Engineer: The target is a GGDEF domain-containing protein from Ruminococcus sp. 5_1_39BFAA, possibly just one domain of it. The site spans helices and neighbouring strands, and the binder is an antibody Fv, numbered sequentially along each chain.

Target: MILDINNLKQINDRYGHRSGDRLIITAAEYIKKSFGQQGKCYRIGGDEFLVICRSCSEEQTANAVAALQEQIKNETGEKGISLQIAAGYAVQRQEDTAESLFQRADNCMYENKEKMKRACR

Starting binder: VH: EVKLVESGGGLVQPGGSLRLSCATSGFTPSRYNMAWVRQPPGKALEWLAFISNRRRGGTTDYSASVKGRFTISRDNSQSILYLQMNTLRAEDSATYYCARSFFFLRLFLYWGQGTLVTVSA VL: QVLMTQTPLSLPVSLGDQASISCRSSQSESELPEINSFEWYLQKPGQSPKLLIYKEFFLASGVPDRFSGSGSGTDFTLKISRVEAEDLGVYYCFQYDGGLATFGGGTKLEIK

Predicted structure:
Amino acid sequence: MILDINNLKQINDRYGHRSGDRLIITAAEYIKKSFGQQGKCYRIGGDEFLVICRSCSEEQTANAVAALQEQIKNETGEKGISLQIAAGYAVQRQEDTAESLFQRADNCMYENKEKMKRACR
Amino acid sequence: EVKLVESGGGLVQPGGSLRLSCATSGFTPSRYNMAWVRQPPGKALEWLAFISNRRRGGTTDYSASVKGRFTISRDNSQSILYLQMNTLRAEDSATYYCARSFFFLRLFLYWGQGTLVTVSA
Amino acid sequence: QVLMTQTPLSLPVSLGDQASISCRSSQSESELPEINSFEWYLQKPGQSPKLLIYKEFFLASGVPDRFSGSGSGTDFTLKISRVEAEDLGVYYCFQYDGGLATFGGGTKLEIK
């Protein structure tokens, strides 16, 4: 599963890097709370995260992602923090290489990110 | 099959310029993060420059040792990664490798064979 | 500037021995709940570097299970449970933290 913080550059540009760093910390806390017991959570870039779960079904993963995105929207919206996280996942298939698995998850995350942009317009 | 082949190395005088090429095949260069790494004869590897994939903006980063003198770039239409090296110094003498990431990660699974650059008077 | 200190610089072994290579970063892990990107590469004589170990899930293709990585914070270890002739070469650790990328100085694994 790949997760990306939306609009981090805009927040850094408008409110400074301290605000962006706090947003990254907040995102990491939500991701770890949601997935830390089920899988291993990684930060793989300034605003990107990776979760690896060896025993998760596709349905469990989809439900957990939807719950995470809703929880962030509700809790950060109440605190006046505009945090949005695009997410994508893939479940390993027999024919997958490690790269093809990550490619499918990244494509899924990118599609989710594009849908979130269109919804804001 | 993924392949990377460096070329453009040779003998050059201090203060001179050289452009290295990395011909790629078996993948679409714009979909991957790519890097240049060098190794002086008998010495350790040194990371030099990075370019992100197109989906992530094609952003570039440089090591302090080469920032301002070297430029990483990518011609996706010809499947070539470049390293433009200006103001060359004797300590820039090394074998230069190009590398492709594991998809969107900064894990370099695929390396070229290297091209030798010698800077001497 | 991040400094990566590998020890030992040279590790002579007999075939079948256990080997342990250490790497220490000058940059401490932040208090953020983050995933450090920390990797091990092998360069055999006359060859390009090859990725050995990245996260437990993604052992590089063709890397035997006798290789393992461990560590936290600033200290990381590569272990080989039974050294084979194909394992000889120079081992590099590598760290990336979003803008700074550094290889360690290398550890030469060689026959005693």

Analyst: Every structure and binding effect here is a computed estimate, untested by experiment.

Engineer: What happens to binding with heavy-chain G58E and F103V plus light-chain S30E and P33D? Heavy-chain Phe103 rests on target Phe102 and Gln103, light-chain Pro33 grazes target Ala28 and Lys32, and the others lack steady contacts.

Analyst: Predicted binding improves, making this the running best. Val103 keeps only Gln103, and the other new residues make no steady contact. Light-chain Tyr54, Lys55 and Phe57 gain contacts, but no single change can be credited.

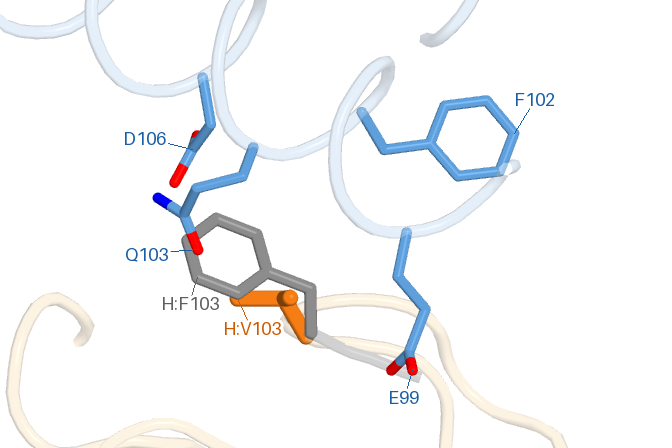
Heavy-chain F103V near target Phe102 and Gln103, with the old side chain gray, the new orange and target residues blue. Dashes in these pictures mark polar contacts in a single prediction; the text goes by what most predictions agree on, which may be fewer bonds.

Engineer: Light-chain Ile35 lies against target Lys32, Cys41 and Tyr42, with a backbone hydrogen bond to Arg43. Is I35D stronger, weaker or unchanged?

Analyst: Unchanged, as modelled, so the running best stays. Asp35 hydrogen-bonds to target Gly45's backbone, while light-chain Leu32 picks up Cys41 and Tyr42, perhaps compensating.

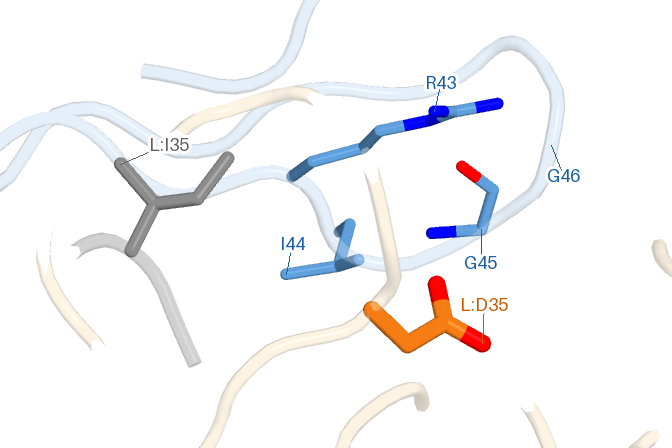
Light-chain I35D near target Arg43 and Gly45, the old binder overlaid on the new pose.

Engineer: How would binding shift with heavy-chain R56K and light-chain F57H, F58Y and G98L? Arg56 forms salt bridges with target Glu48 and Asp106, Phe57 touches Lys40, Phe58 touches Ile52, and Gly98 has no steady partner.

Analyst: It would likely weaken greatly. The pose shifts, Lys56 pairs with target Asp4 and Asp47 instead, and His57 only brushes Lys40. Losing arginine's bridges may matter, though the changes are confounded.

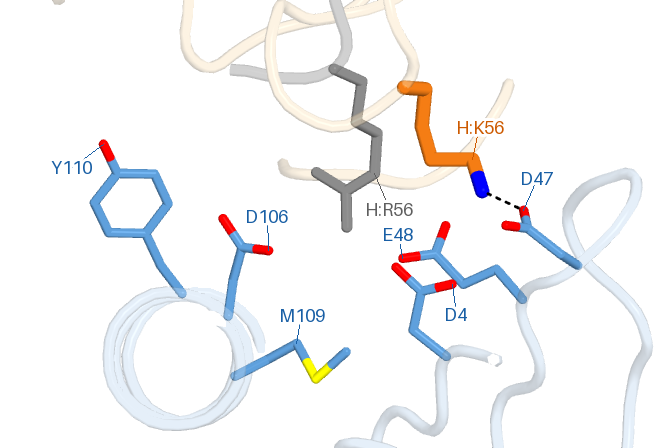
Heavy-chain R56K among target Asp4, Asp47, Glu48 and Asp106.

Engineer: Light-chain Phe58 sits against target Ile52. How does F58I alone change affinity?

Analyst: It probably leaves it unchanged. Ile58 keeps that contact, suggesting the ring is dispensable.

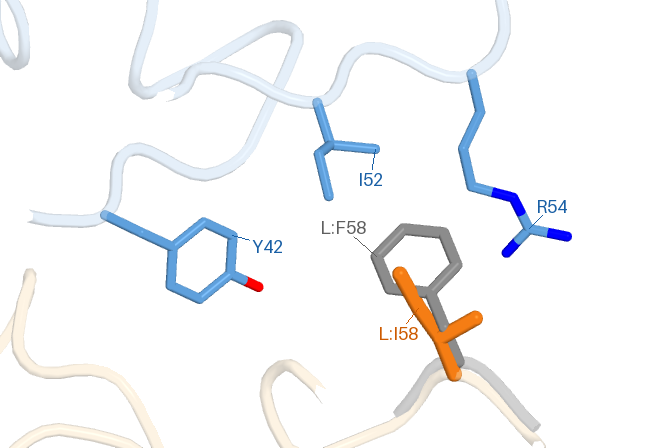
Light-chain F58I near target Tyr42 and Ile52.

Engineer: Would heavy-chain F102R, F104N and L109N with light-chain K55L improve on the running best? Phe102 covers target Ala98, Glu99 and Phe102; Phe104 covers Ile2, Ile44, Phe102 and Asp106. Leu109 touches Glu99, and Lys55 meets Tyr42 and Ile52.

Analyst: No, it is a predicted setback. Arg102 only skims the target, Asn104 retains just Asp106 through a hydrogen bond, Asn109 disengages and Leu55 loses Ile52. Polar replacements probably cover this largely hydrophobic patch poorly.

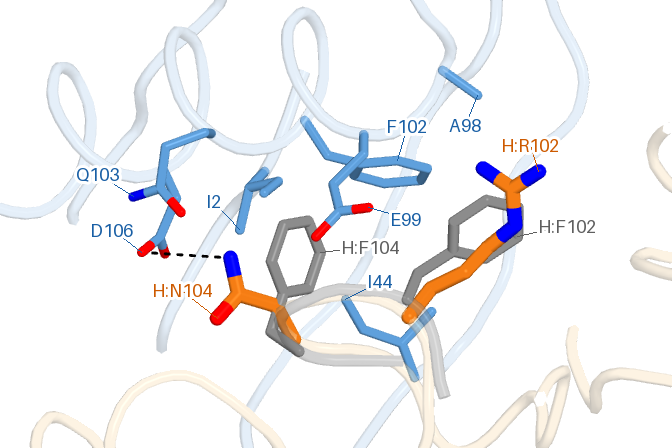
Heavy-chain F104N and F102R near target Ile44, Glu99, Phe102 and Asp106.

Engineer: Heavy-chain Arg31 grazes target Gln103. Would R31Y bind more strongly or weakly?

Analyst: Neither; predicted binding is comparable. Tyr31 finds no steady contact, so this position seems peripheral.

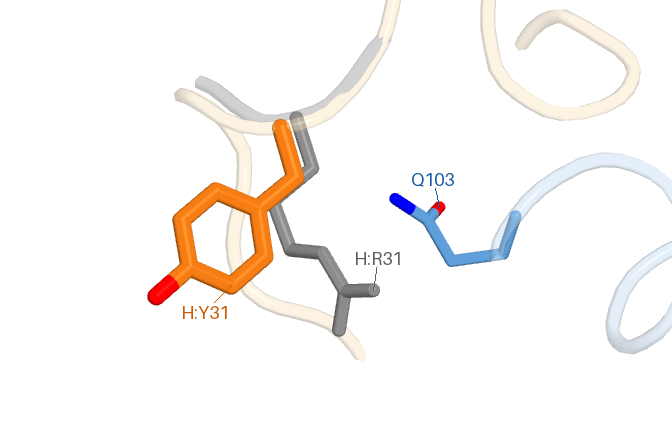
Heavy-chain R31Y near target Gln103.

Engineer: Heavy-chain Val103 rests on target Gln103. What happens with V103I?

Analyst: Binding probably stays level. Isoleucine touches the same residue, its extra carbon apparently adding little.

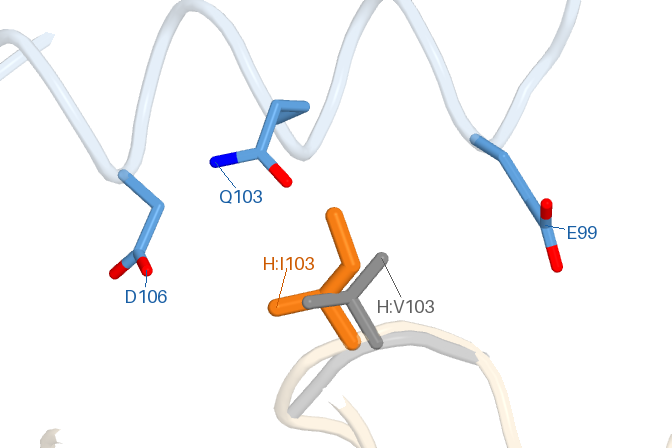
Heavy-chain V103I near target Glu99 and Gln103.

Engineer: Sort light-chain Y54Q, K55R and F57L together: stronger, weaker or unchanged? Framework Tyr54 touches target Phe102, Lys55 meets Tyr42 and Ile52, and Phe57 touches Lys40.

Analyst: No change is predicted. Gln54 and Arg55 disengage, while Leu57 takes over Ile52 from light-chain Phe58. Heavy-chain Val103 gains a backbone hydrogen bond to target Glu99, possibly offsetting the losses.

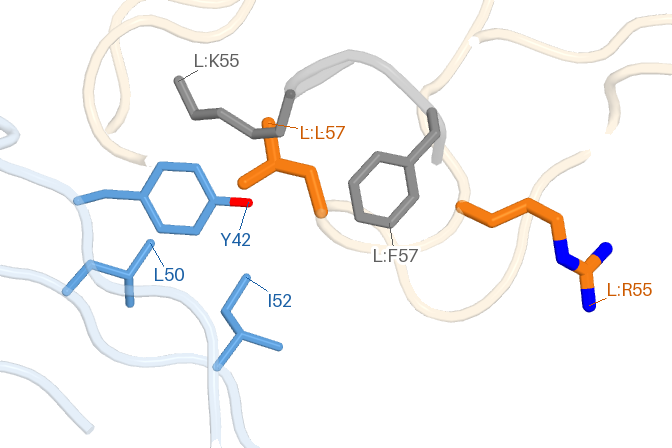
Light-chain F57L and K55R near target Tyr42 and Ile52, the old binder overlaid on the new pose.

Engineer: Light-chain Glu34, in CDR-L1, has no steady target contact. How would E34L shift binding?

Analyst: It would probably strengthen, and this becomes the running best. Leu34 nestles against target Ala28, Lys32, Arg43 and Phe49. Leucine likely buries their nonpolar portions, including the long stems of lysine and arginine, where glutamate would resist shedding water.

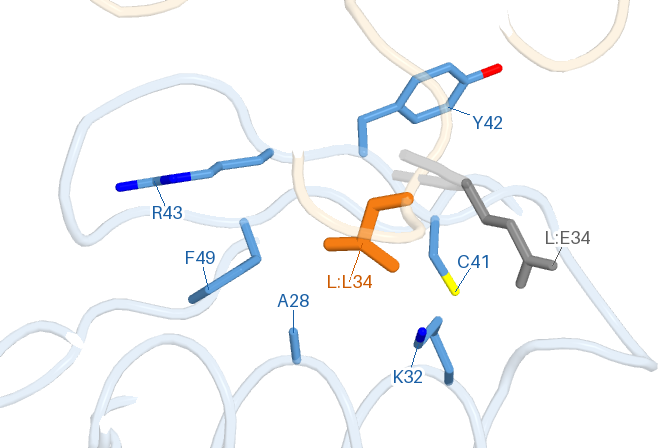
Light-chain E34L among target Ala28, Lys32, Arg43 and Phe49.

Engineer: How do heavy-chain Y32K and R55A with light-chain K55S change affinity? Tyr32 grazes target Glu99, and Lys55 meets Tyr42 and Ile52. Arg55 bridges to Asp106, hydrogen-bonds to Asn107 and leans on Tyr110.

Analyst: They probably lower it sharply. Lys32 pairs with Glu99, but Ala55 keeps only Tyr110, and Ser55 loses Ile52. I suspect the missing arginine, though its removal is not isolated.

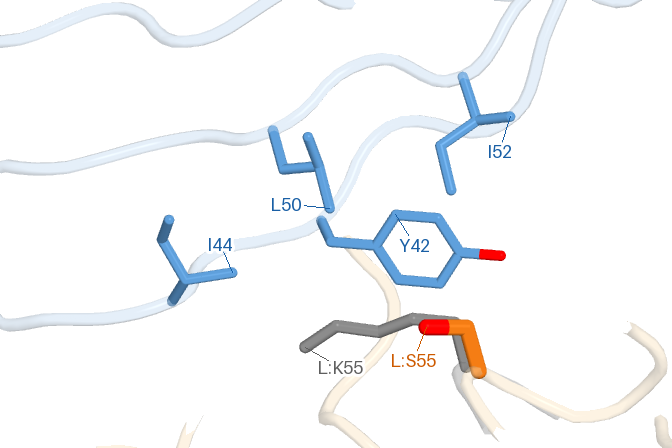
Light-chain K55S near target Tyr42 and Ile52.

Engineer: Would heavy-chain R55H and R56G with light-chain L32F and N36D improve our hit? Both arginines bridge to target Asp106, and Arg56 also to Glu48. Leu32 touches Ile24, Ile25 and Arg43, and Asn36 brushes Tyr42.

Analyst: No, a large setback is predicted. His55 hydrogen-bonds to Asp106, Gly56 hardly reaches Glu48, Phe32 keeps leucine's partners and Asp36 disengages. Heavy-chain Arg31 now pairs with Asp106, apparently without replacing the lost CDR-H2 charges.

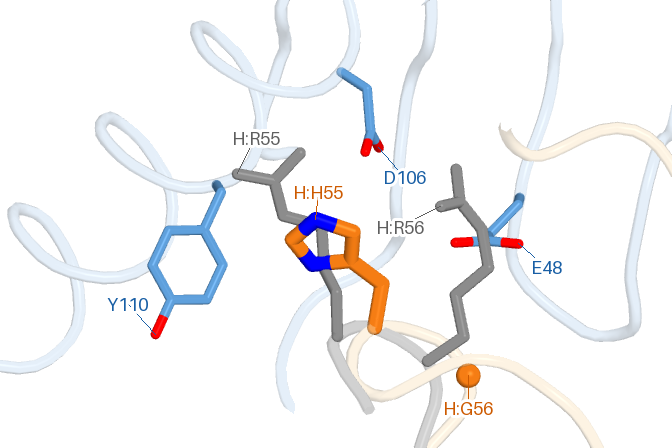
Heavy-chain R55H and R56G near target Glu48, Asp106 and Tyr110, the old binder overlaid on the new pose.

Engineer: Take heavy-chain R56Y alone, replacing the arginine between target Glu48 and Asp106. Stronger or weaker?

Analyst: Much weaker, by prediction. Tyr56 touches Glu48 and Met109 and hydrogen-bonds to Asp106, but cannot form salt bridges. This acidic spot seems to need positive charge, and the earlier lysine variant hints that arginine's reach matters too.

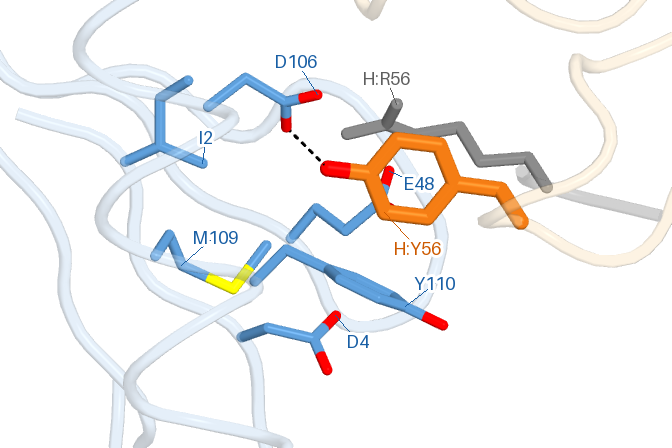
Heavy-chain R56Y near target Glu48, Asp106 and Met109.

Engineer: What happens with heavy-chain F102Y, F104Y and L109S plus light-chain N36D? The phenylalanines flank target Phe102, with Phe104 also on Ile2, Ile44 and Asp106. Leu109 touches Glu99, and Asn36 brushes Tyr42.

Analyst: Binding probably deteriorates substantially. Tyr102 keeps its partners, but Tyr104 holds only Ile44, and Ser109 loses Glu99. The added hydroxyl at 104 may fit the hydrophobic patch poorly, though other changes could contribute.

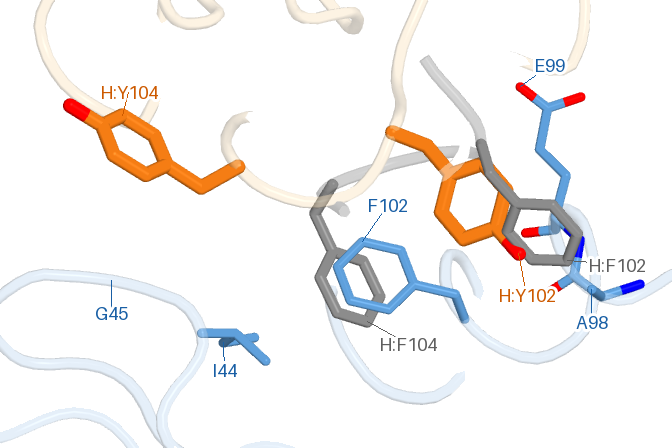
Heavy-chain F104Y and F102Y near target Ile44, Glu99 and Phe102, the old binder overlaid on the new pose.

Engineer: Is heavy-chain Y32F with light-chain I35D and F38V stronger, weaker or unchanged? Tyr32 grazes target Glu99, and Phe38 has no steady partner. Ile35 now touches Tyr42 and bonds backbone to backbone with Cys41.

Analyst: A stronger binder is predicted, and it becomes the running best. Asp35 keeps those contacts, touches Lys40 and adds a side-chain hydrogen bond to Cys41's backbone. Phe32 and Val38 make little or no contact. The added bond may help, but I35D alone was neutral before Leu34 arrived, so context or the accompanying changes probably matter.

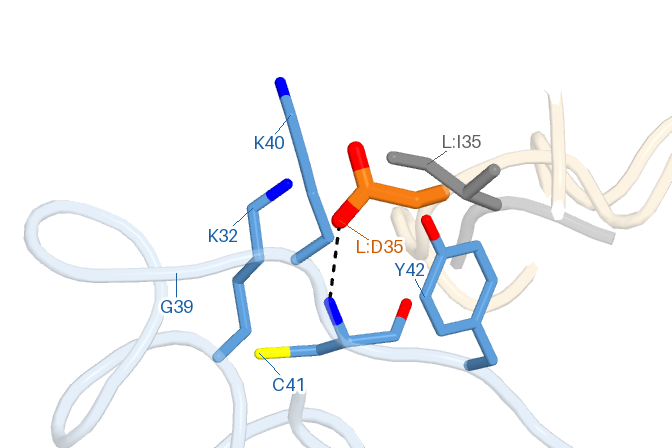
Light-chain I35D near target Lys40, Cys41 and Tyr42.

Engineer: Light-chain Phe57 lies against target Lys40. How would F57E shift binding?

Analyst: It would probably not shift. Glu57 forms a salt bridge with target Arg54, perhaps merely balancing the lost packing.

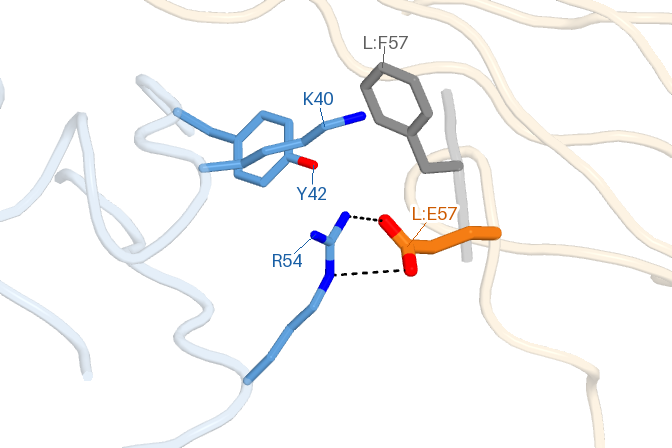
Light-chain F57E near target Lys40 and Arg54.

Engineer: Heavy-chain Ser101 just brushes target Glu99. How does S101T change affinity?

Analyst: It probably leaves it level. Threonine's contact is equally slight, so its methyl likely has little to pack against.

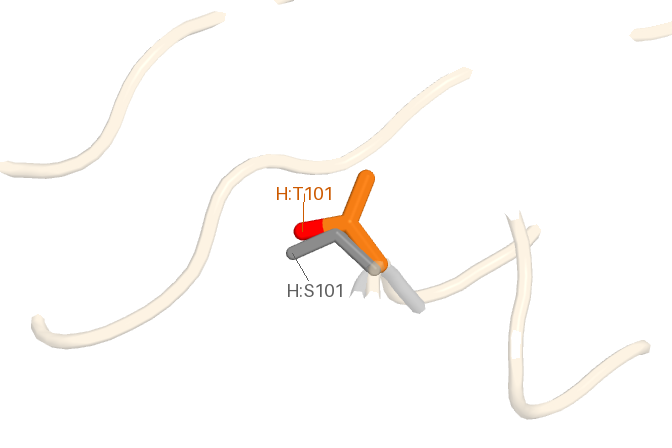
Heavy-chain S101T, with no target residue close enough to draw.

Engineer: Would light-chain E29I, D33N, D35I and S37N improve on the running best? Glu29 has no steady partner, Asp33 makes a backbone hydrogen bond to target Lys32, Asp35 bonds to Cys41, and Ser37 grazes Tyr42.

Analyst: No, it is a predicted setback. Asn33 keeps its bond, while Ile29 and Asn37 make little or no contact. Ile35 retains the backbone pairing but loses the side-chain bond. That may contribute, as may removing negative charge near target Lys32 and Lys40.

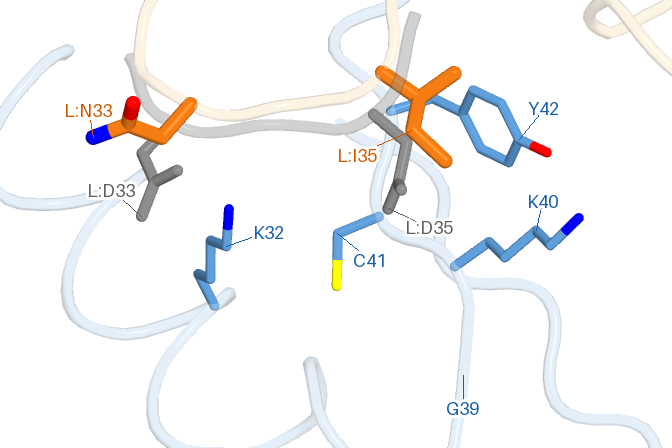
Light-chain D35I and D33N near target Lys32, Lys40 and Cys41.

Engineer: Which design is best overall, and what does this target want?

Analyst: The best carries heavy-chain Y32F, G58E and F103V with light-chain S30E, P33D, E34L, I35D and F38V. Its predicted binding is far better than the start's, with moderate confidence in the interface.

Final binder: VH: EVKLVESGGGLVQPGGSLRLSCATSGFTPSRFNMAWVRQPPGKALEWLAFISNRRRGETTDYSASVKGRFTISRDNSQSILYLQMNTLRAEDSATYYCARSFVFLRLFLYWGQGTLVTVSA VL: QVLMTQTPLSLPVSLGDQASISCRSSQSEEELDLDNSVEWYLQKPGQSPKLLIYKEFFLASGVPDRFSGSGSGTDFTLKISRVEAEDLGVYYCFQYDGGLATFGGGTKLEIK

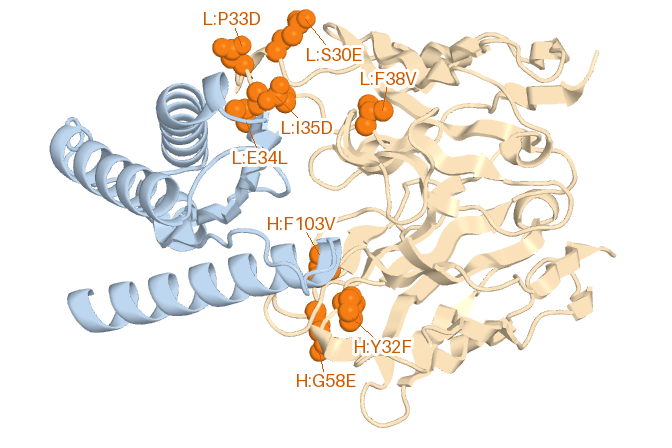
The whole final complex, target pale blue and binder pale orange, with changed side chains as orange spheres.

Analyst: The predictions favor heavy-chain Arg55 and Arg56 at target Asp106 and Glu48, and heavy-chain Phe102 and Phe104 on the patch around target Phe102 and Ile44. They favor light-chain Leu34 against target Ala28 and Phe49 and, alongside it, Asp35 bonding to target Cys41's backbone. Single changes best support Arg56 and Leu34; the rest comes from grouped changes.

Heavy-chain 31, 101 and 103 and light-chain 57 and 58 tolerate the single changes tried. The predictions argue against replacing those arginines or making those heavy-chain phenylalanines more polar, even when new hydrogen bonds or salt bridges appear.